# Side-chain swaps in a minibinder against MraZ

A methionine lies in the middle of this site, on a target helix, with aromatic and sulfur-containing binder side chains gathered around it. The target is the transcriptional regulator MraZ from Lentisphaerota, possibly a single domain of it, and the binder is an 86-residue design with three helices. Nothing here was measured: every structure and every effect on binding is a computed prediction.

Target sequence: MLAFCGIDRCLLDANGRLKFSPRVLEDFARCGSEVVLHCLPEGAIAVYPEEFYRQMRSAEPNPAEKVSQSMLYRSSLRRFGAWSRSEKISAQGRITIPQEYREQAGLKNGAVVVVGVEVGVEIWDRERWMEEQRTGMEHAREKGEREMASDLMVQEQKN

Starting binder: SREETPRERVERNKMWFYWLLRVFPITDDEEELRYVRGELAEIRRAVRRVYEENRGSLSREVLRAIVDLLRRVEYQMRRVERLLAR

Co-folded model of the target and the binder:
Amino acid sequence: MLAFCGIDRCLLDANGRLKFSPRVLEDFARCGSEVVLHCLPEGAIAVYPEEFYRQMRSAEPNPAEKVSQSMLYRSSLRRFGAWSRSEKISAQGRITIPQEYREQAGLKNGAVVVVGVEVGVEIWDRERWMEEQRTGMEHAREKGEREMASDLMVQEQKN
Amino acid sequence: SREETPRERVERNKMWFYWLLRVFPITDDEEELRYVRGELAEIRRAVRRVYEENRGSLSREVLRAIVDLLRRVEYQMRRVERLLAR
């Protein structure tokens, strides 16, 4: 069974707390209760198990070289770090999203969706999620079958 | 062990792909787009290398993971290239 897949409808309360579904809590339990919150630039809150966060962070080759050679890279890492923090899922299955993160991500109290993204979940404002899906589904539908076949052919020709 | 298996190499490149897109969102900033394009190309090369170096010895699971990751990389590459062209 694949962890961190699917979508749940949830409520974000006025204090920025959200209770995860039993399904999502089961996935986090396999990884532990320590998580990293990250405010995504497209306007959502990612919640990564600490272990997956470490795996992602350590996967990039030659980060020391990039840090020394690129102002863009350093600027991007600072922006990422400014919008990331460690948190813990409570015994009751709740996570608290800081107010500044909610404001930056465009999350209002009320209806949100929790989307599995393989390395954790993303918390989106429900209305904005539905808009994102409309745009994405139209794009994917137009390119679905041709894109899969074309991608393989292009990759083989370029190598 | 000291040497990565093909499965581990594919997984590491998948984690690199996820990390890249979290640190560098795909926006309309030309400099950021060019950086992301370069990194996507490097990931593509690394994953293709896993396939080429292990042709004939890969499990169906690892082959599916390779194909799936390459499709994701190509999707984002096309998105980046469309934004750069505008």

That methionine is target Met56, and binder Met15, Tyr18 and Trp19 meet it from the first helix. The following loop and the second helix face the target helix carrying Leu72, Tyr73 and Ser76. Each mutant makes one swap in the reference, meaning the best design so far, and is compared with it.

Mutant 1. Taken on its own, p.Phe24Trp appears to be binding-neutral in the model. Binder Phe24, in the loop after the first helix, rests against target Leu72, Tyr73 and Ser76, and tryptophan reaches the same residues. The backbone of binder Val23 gains a hydrogen bond to Ser76, while binder Tyr35 loses touch with Leu72. The larger ring seems to fit without offering a net gain, so the starting design remains the reference.

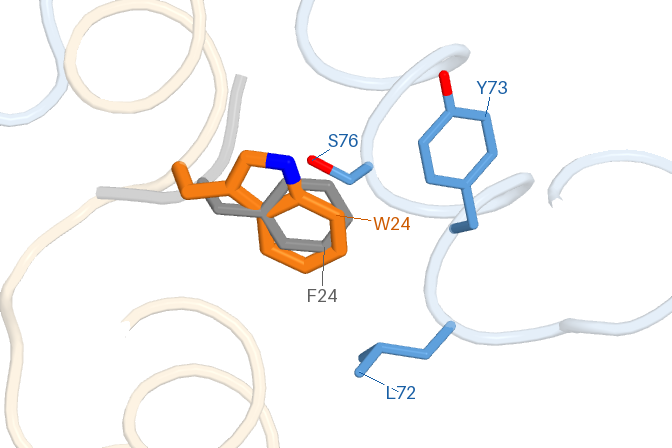
The p.Phe24Trp swap beside target Leu72, Tyr73 and Ser76, with the old side chain in gray, the new one in orange and target residues in blue. These views use one predicted model apiece and draw its polar contacts as dashes; the discussion ignores those that don't recur across predictions.

Mutant 2. With p.Phe24His, the binder is expected to bind more tightly. Histidine gives up the contact with target Leu72, stays against Tyr73 and Ser76, and forms a hydrogen bond to Ser76. Binder Glu32 likewise trades its Leu72 contact for a hydrogen bond to Ser76. A small polar ring probably suits this serine better than phenylalanine or tryptophan, neither of which hydrogen-bonds to it through the side chain. This mutant becomes the reference, and His24 is carried forward.

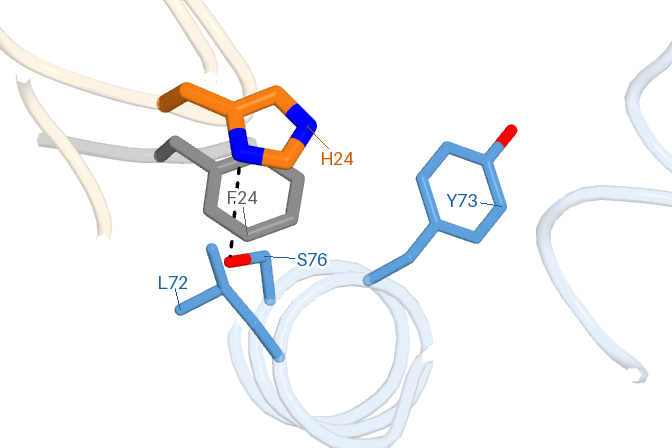
The p.Phe24His swap with target Leu72, Tyr73 and Ser76.

Mutant 3. With p.Arg22Leu, predicted binding comes out about equal to the reference. Binder Arg22, late in the first helix, lies against Tyr48 on a target strand. Leucine keeps that contact and also meets target His38, Met56 and Phe80, as the binder shifts on the surface. The positive charge appears dispensable, but the wider packing brings no overall benefit. Arg22 stays.

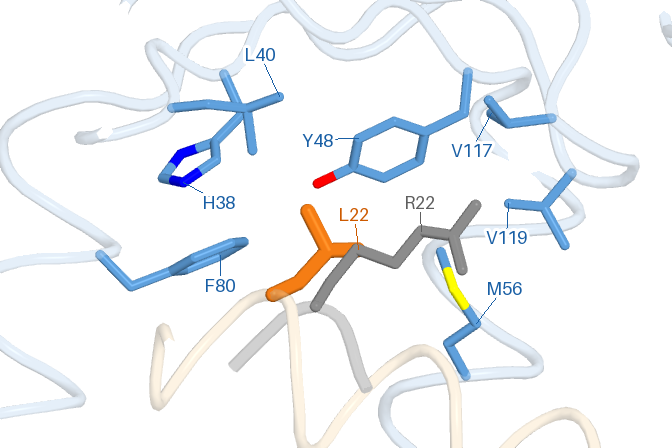
The p.Arg22Leu swap among target His38, Leu40, Tyr48, Met56, Phe80, Val117 and Val119.

Mutant 4. Taken on its own, p.Trp19Leu appears to strongly disfavor binding in the model. From the first helix, binder Trp19 spans target Tyr53, Met56, Arg57, Glu60 and Phe80, and hydrogen-bonds to Glu60. Leucine retains only Met56, Arg57 and Phe80. The binder shifts, and although its Arg22 picks up target Leu40, its Tyr18 leaves Met56 and its Glu32 loses the bond to Ser76. The likely explanation is that leucine has neither the breadth to fill this space nor the ring NH to donate to Glu60. Trp19 is kept.

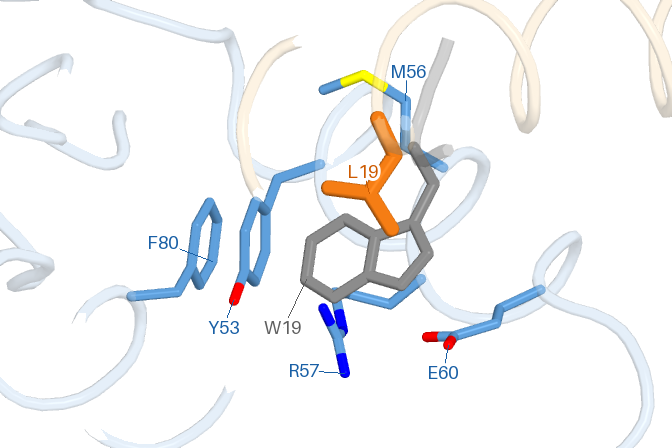
The p.Trp19Leu swap with target Tyr53, Met56, Arg57, Glu60 and Phe80.

Mutant 5. With p.Trp16Gln, the binder is expected to bind less tightly. Binder Trp16, one helical turn before Trp19, covers target Ala59, Glu60 and Pro61, where a helix runs into a loop. Glutamine still reaches Ala59 and Pro61 but not Glu60, and the hydrogen bond from Trp19 to Glu60 disappears too. A broad ring may both cover this stretch and help hold Glu60 in place for its neighbor. The reference is unchanged.

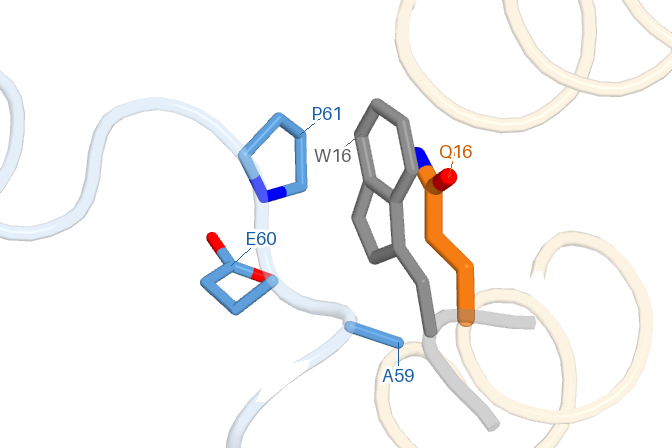
The p.Trp16Gln swap with target Ala59, Glu60 and Pro61.

Mutant 6. With p.Arg82Tyr, computed binding is roughly level with the reference. Binder Arg82, near the end of the third helix, forms a salt bridge with target Glu147, whereas tyrosine makes no lasting contact with the target. That salt bridge seems to be worth little, as is common for charge pairs exposed to water at the edge of an interface. The swap is not adopted.

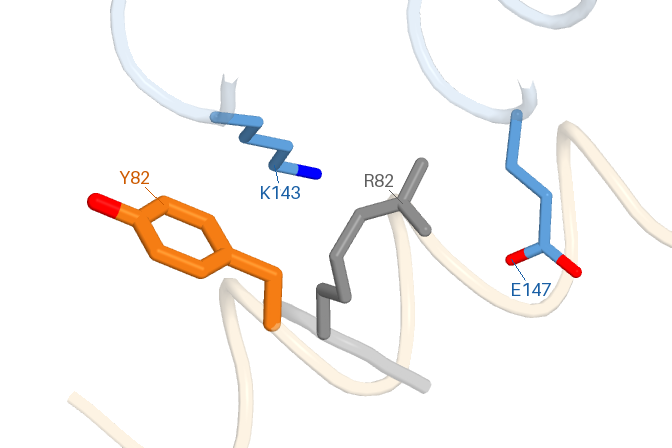
The p.Arg82Tyr swap near target Lys143 and Glu147.

Mutant 7. Taken on its own, p.Tyr35Glu is predicted to disfavor binding by a wide margin. In the reference, binder Tyr35 extends from the second helix to lie against target Leu72 and hydrogen-bond to Glu60 and Lys66. Glutamate holds none of these contacts, and the bond from binder Glu32 to target Ser76 is lost as well. Tyrosine offers a ring to the leucine and a hydroxyl to the charged pair. Glutamate is shorter and is plausibly repelled by Glu60. Tyr35 stays.

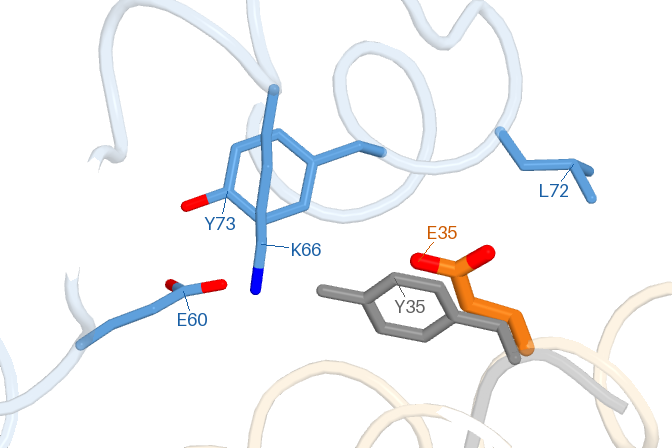
The p.Tyr35Glu swap with target Glu60, Lys66, Leu72 and Tyr73.

Mutant 8. With p.Arg82Lys, the binder is expected to bind about as tightly as before. Lysine preserves the positive charge on the third helix, yet it loses the salt bridge to target Glu147 and finds no stable partner. Together with the tyrosine mutant, this suggests that binder position 82 contributes little. The reference keeps its arginine.

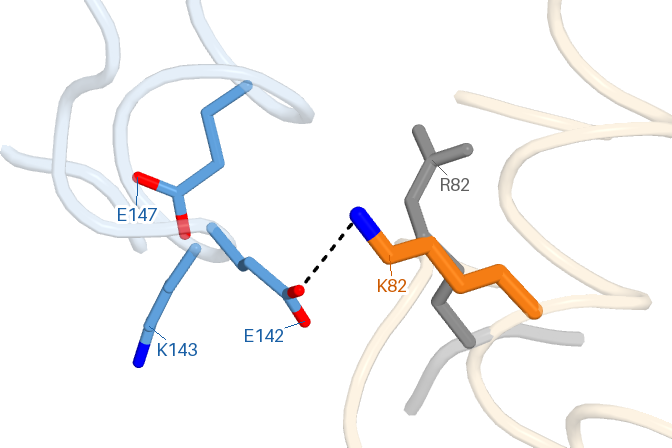
The p.Arg82Lys swap near target Glu142, Lys143 and Glu147.

Mutant 9. With p.Trp19Val, predicted binding comes out far weaker than for the reference. The model cannot place this binder reliably, so there are no new contacts to interpret. Valine is even smaller than leucine, cannot hydrogen-bond to target Glu60 through its side chain, and is less comfortable in a helix. Both swaps at binder position 19 point to a need for a large ring between target Tyr53, Met56 and Phe80. Trp19 remains.

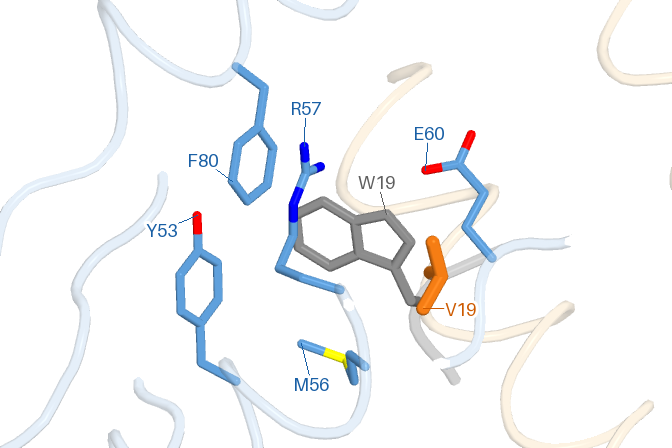
The p.Trp19Val swap with target Tyr53, Met56, Arg57, Glu60 and Phe80.

Mutant 10. Taken on its own, p.Arg22His appears to disfavor binding in the model. Histidine keeps the contact that binder Arg22 makes with target Tyr48 and adds a hydrogen bond to it, while the binder shifts position. These contacts do not explain the loss. Since leucine is tolerated, a rigid polar ring may simply fit less well here than an aliphatic chain. Arg22 is retained.

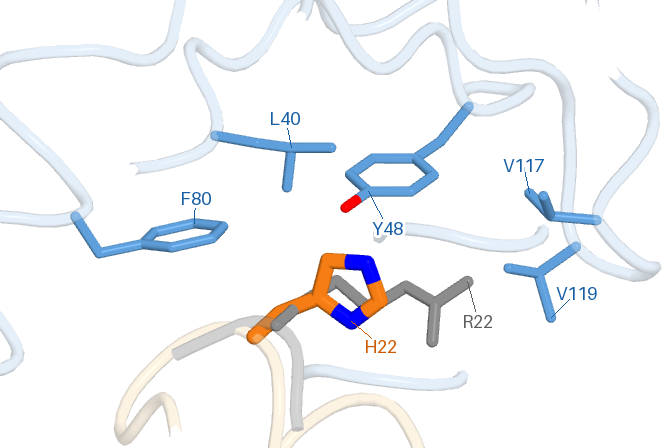
The p.Arg22His swap among target Leu40, Tyr48, Phe80, Val117 and Val119.

Mutant 11. With p.Arg12Asp, the binder is expected to bind much less tightly. Binder Arg12, in the first helix, lays its long side chain against target Ala59, which aspartate only grazes. So small a change in contact hardly accounts for the size of the effect. Aspartate may also destabilize the helix or place an unwelcome negative charge in the vicinity of target Glu60. The swap is dropped.

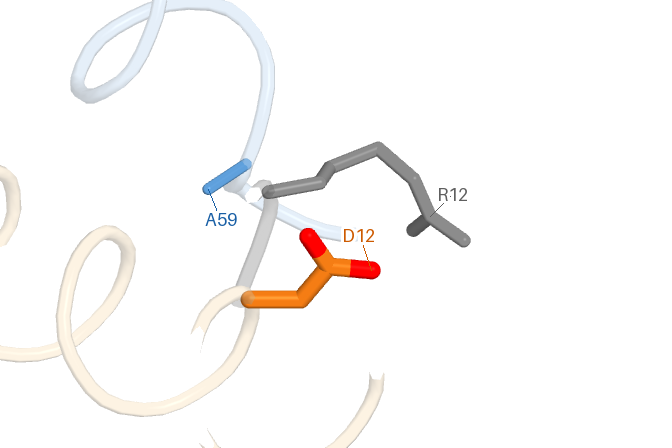
The p.Arg12Asp swap beside target Ala59.

Mutant 12. With p.Tyr18Phe, predicted binding comes out stronger than for the reference. Binder Tyr18, in the first helix, sits against target Met56, Glu118 and Val119 and hydrogen-bonds to Glu118. Phenylalanine keeps all the packing and gives up the bond. A plausible reading is that the hydroxyl costs more to remove from water than its bond repays, so a plain ring better suits the methionine and valine. This mutant becomes the reference, carrying both Phe18 and His24.

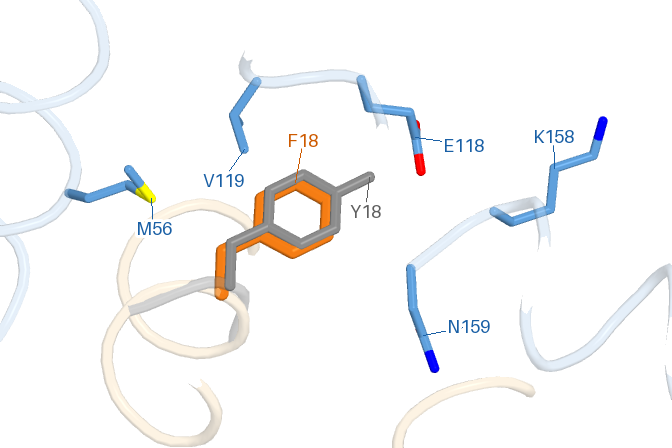
The p.Tyr18Phe swap with target Met56, Glu118, Val119, Lys158 and Asn159.

Mutant 13. Taken on its own, p.Phe17Tyr appears to leave predicted binding essentially unchanged. Binder position 17 lies in the first helix among interface residues, but neither ring maintains a contact with the target. The added hydroxyl presumably has little to gain or disturb. Phe17 stays.

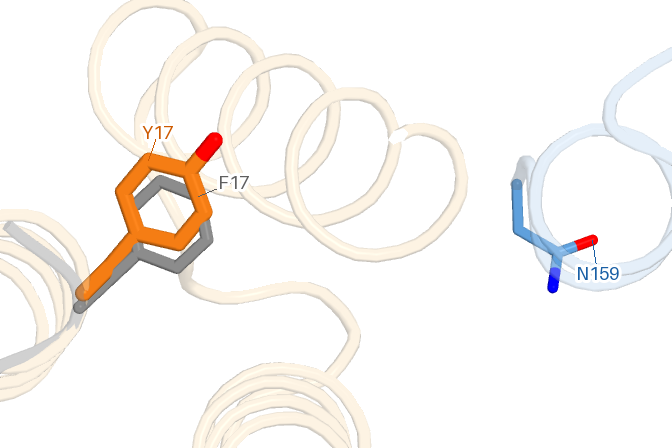
The p.Phe17Tyr swap with target Asn159.

Mutant 14. With p.Phe17Gly, the binder is expected to bind far less tightly. No dependable binding arrangement emerges, even though binder Phe17 has no persistent target contact to lose. The cause is probably within the binder: glycine removes a ring that may support the fold and loosens the helix presenting Trp16, Phe18 and Trp19. The tolerance of tyrosine fits that reading. The reference stands.

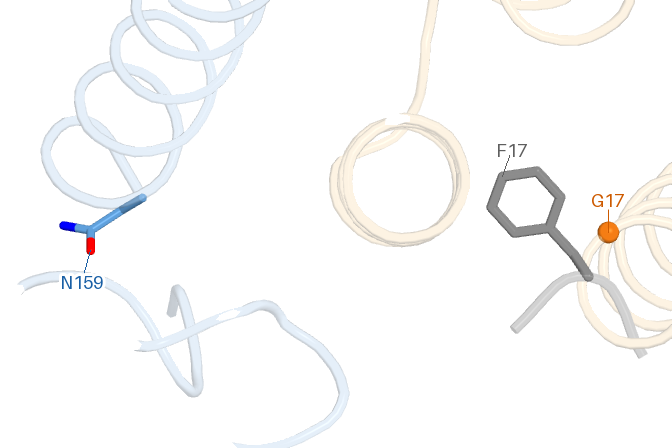
The p.Phe17Gly swap with target Asn159.

Mutant 15. With p.Glu39Asp, computed binding falls far below the reference. Binder Glu39, in the second helix, forms a salt bridge with target Lys66 while lying close to the similarly charged Glu60. The aspartate mutant cannot be positioned with confidence, so any explanation is tentative. Its shorter side chain might miss Lys66 while still feeling repulsion from Glu60, and aspartate also favors helices less. Glu39 is kept.

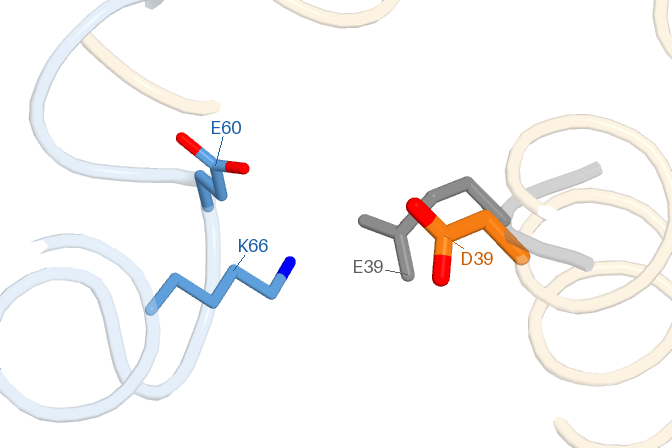
The p.Glu39Asp swap, laid onto the earlier design's pose, with target Glu60 and Lys66.

The best design overall is mutant 12, which combines p.Phe24His and p.Tyr18Phe. It is predicted to bind better than the starting design, and its interface is modelled with confidence.

Final binder: SREETPRERVERNKMWFFWLLRVHPITDDEEELRYVRGELAEIRRAVRRVYEENRGSLSREVLRAIVDLLRRVEYQMRRVERLLAR

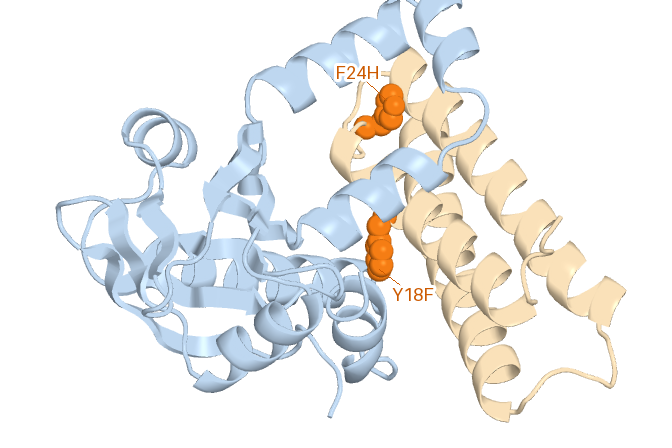
The final complex, with the target in pale blue, the binder in pale orange and the side chains that differ from the start as orange spheres.

For this target, the predictions favor large aromatic side chains on the binder's first helix. Trp19 fills the space by target Tyr53, Met56 and Phe80 and bonds to Glu60, Trp16 covers Ala59 through Pro61, and Phe18 meets Met56 and Val119 without a hydroxyl. Beyond that helix, they favor a small polar ring at binder position 24 for target Ser76, tyrosine at 35 to link Leu72 with Glu60 and Lys66, and the full length of glutamate at 39 for Lys66. Binder position 22 accepts arginine or leucine, 17 accepts phenylalanine or tyrosine, and 82 tolerates both swaps tried.

The predictions argue against shrinking either binder tryptophan, putting an acid at 12 or 35, shortening the acid at 39, or placing histidine at 22 or glycine at 17. They also give no reason to pursue hydrogen bonds for their own sake: the favored swap at 18 removes one, and the disfavored swap at 22 adds one.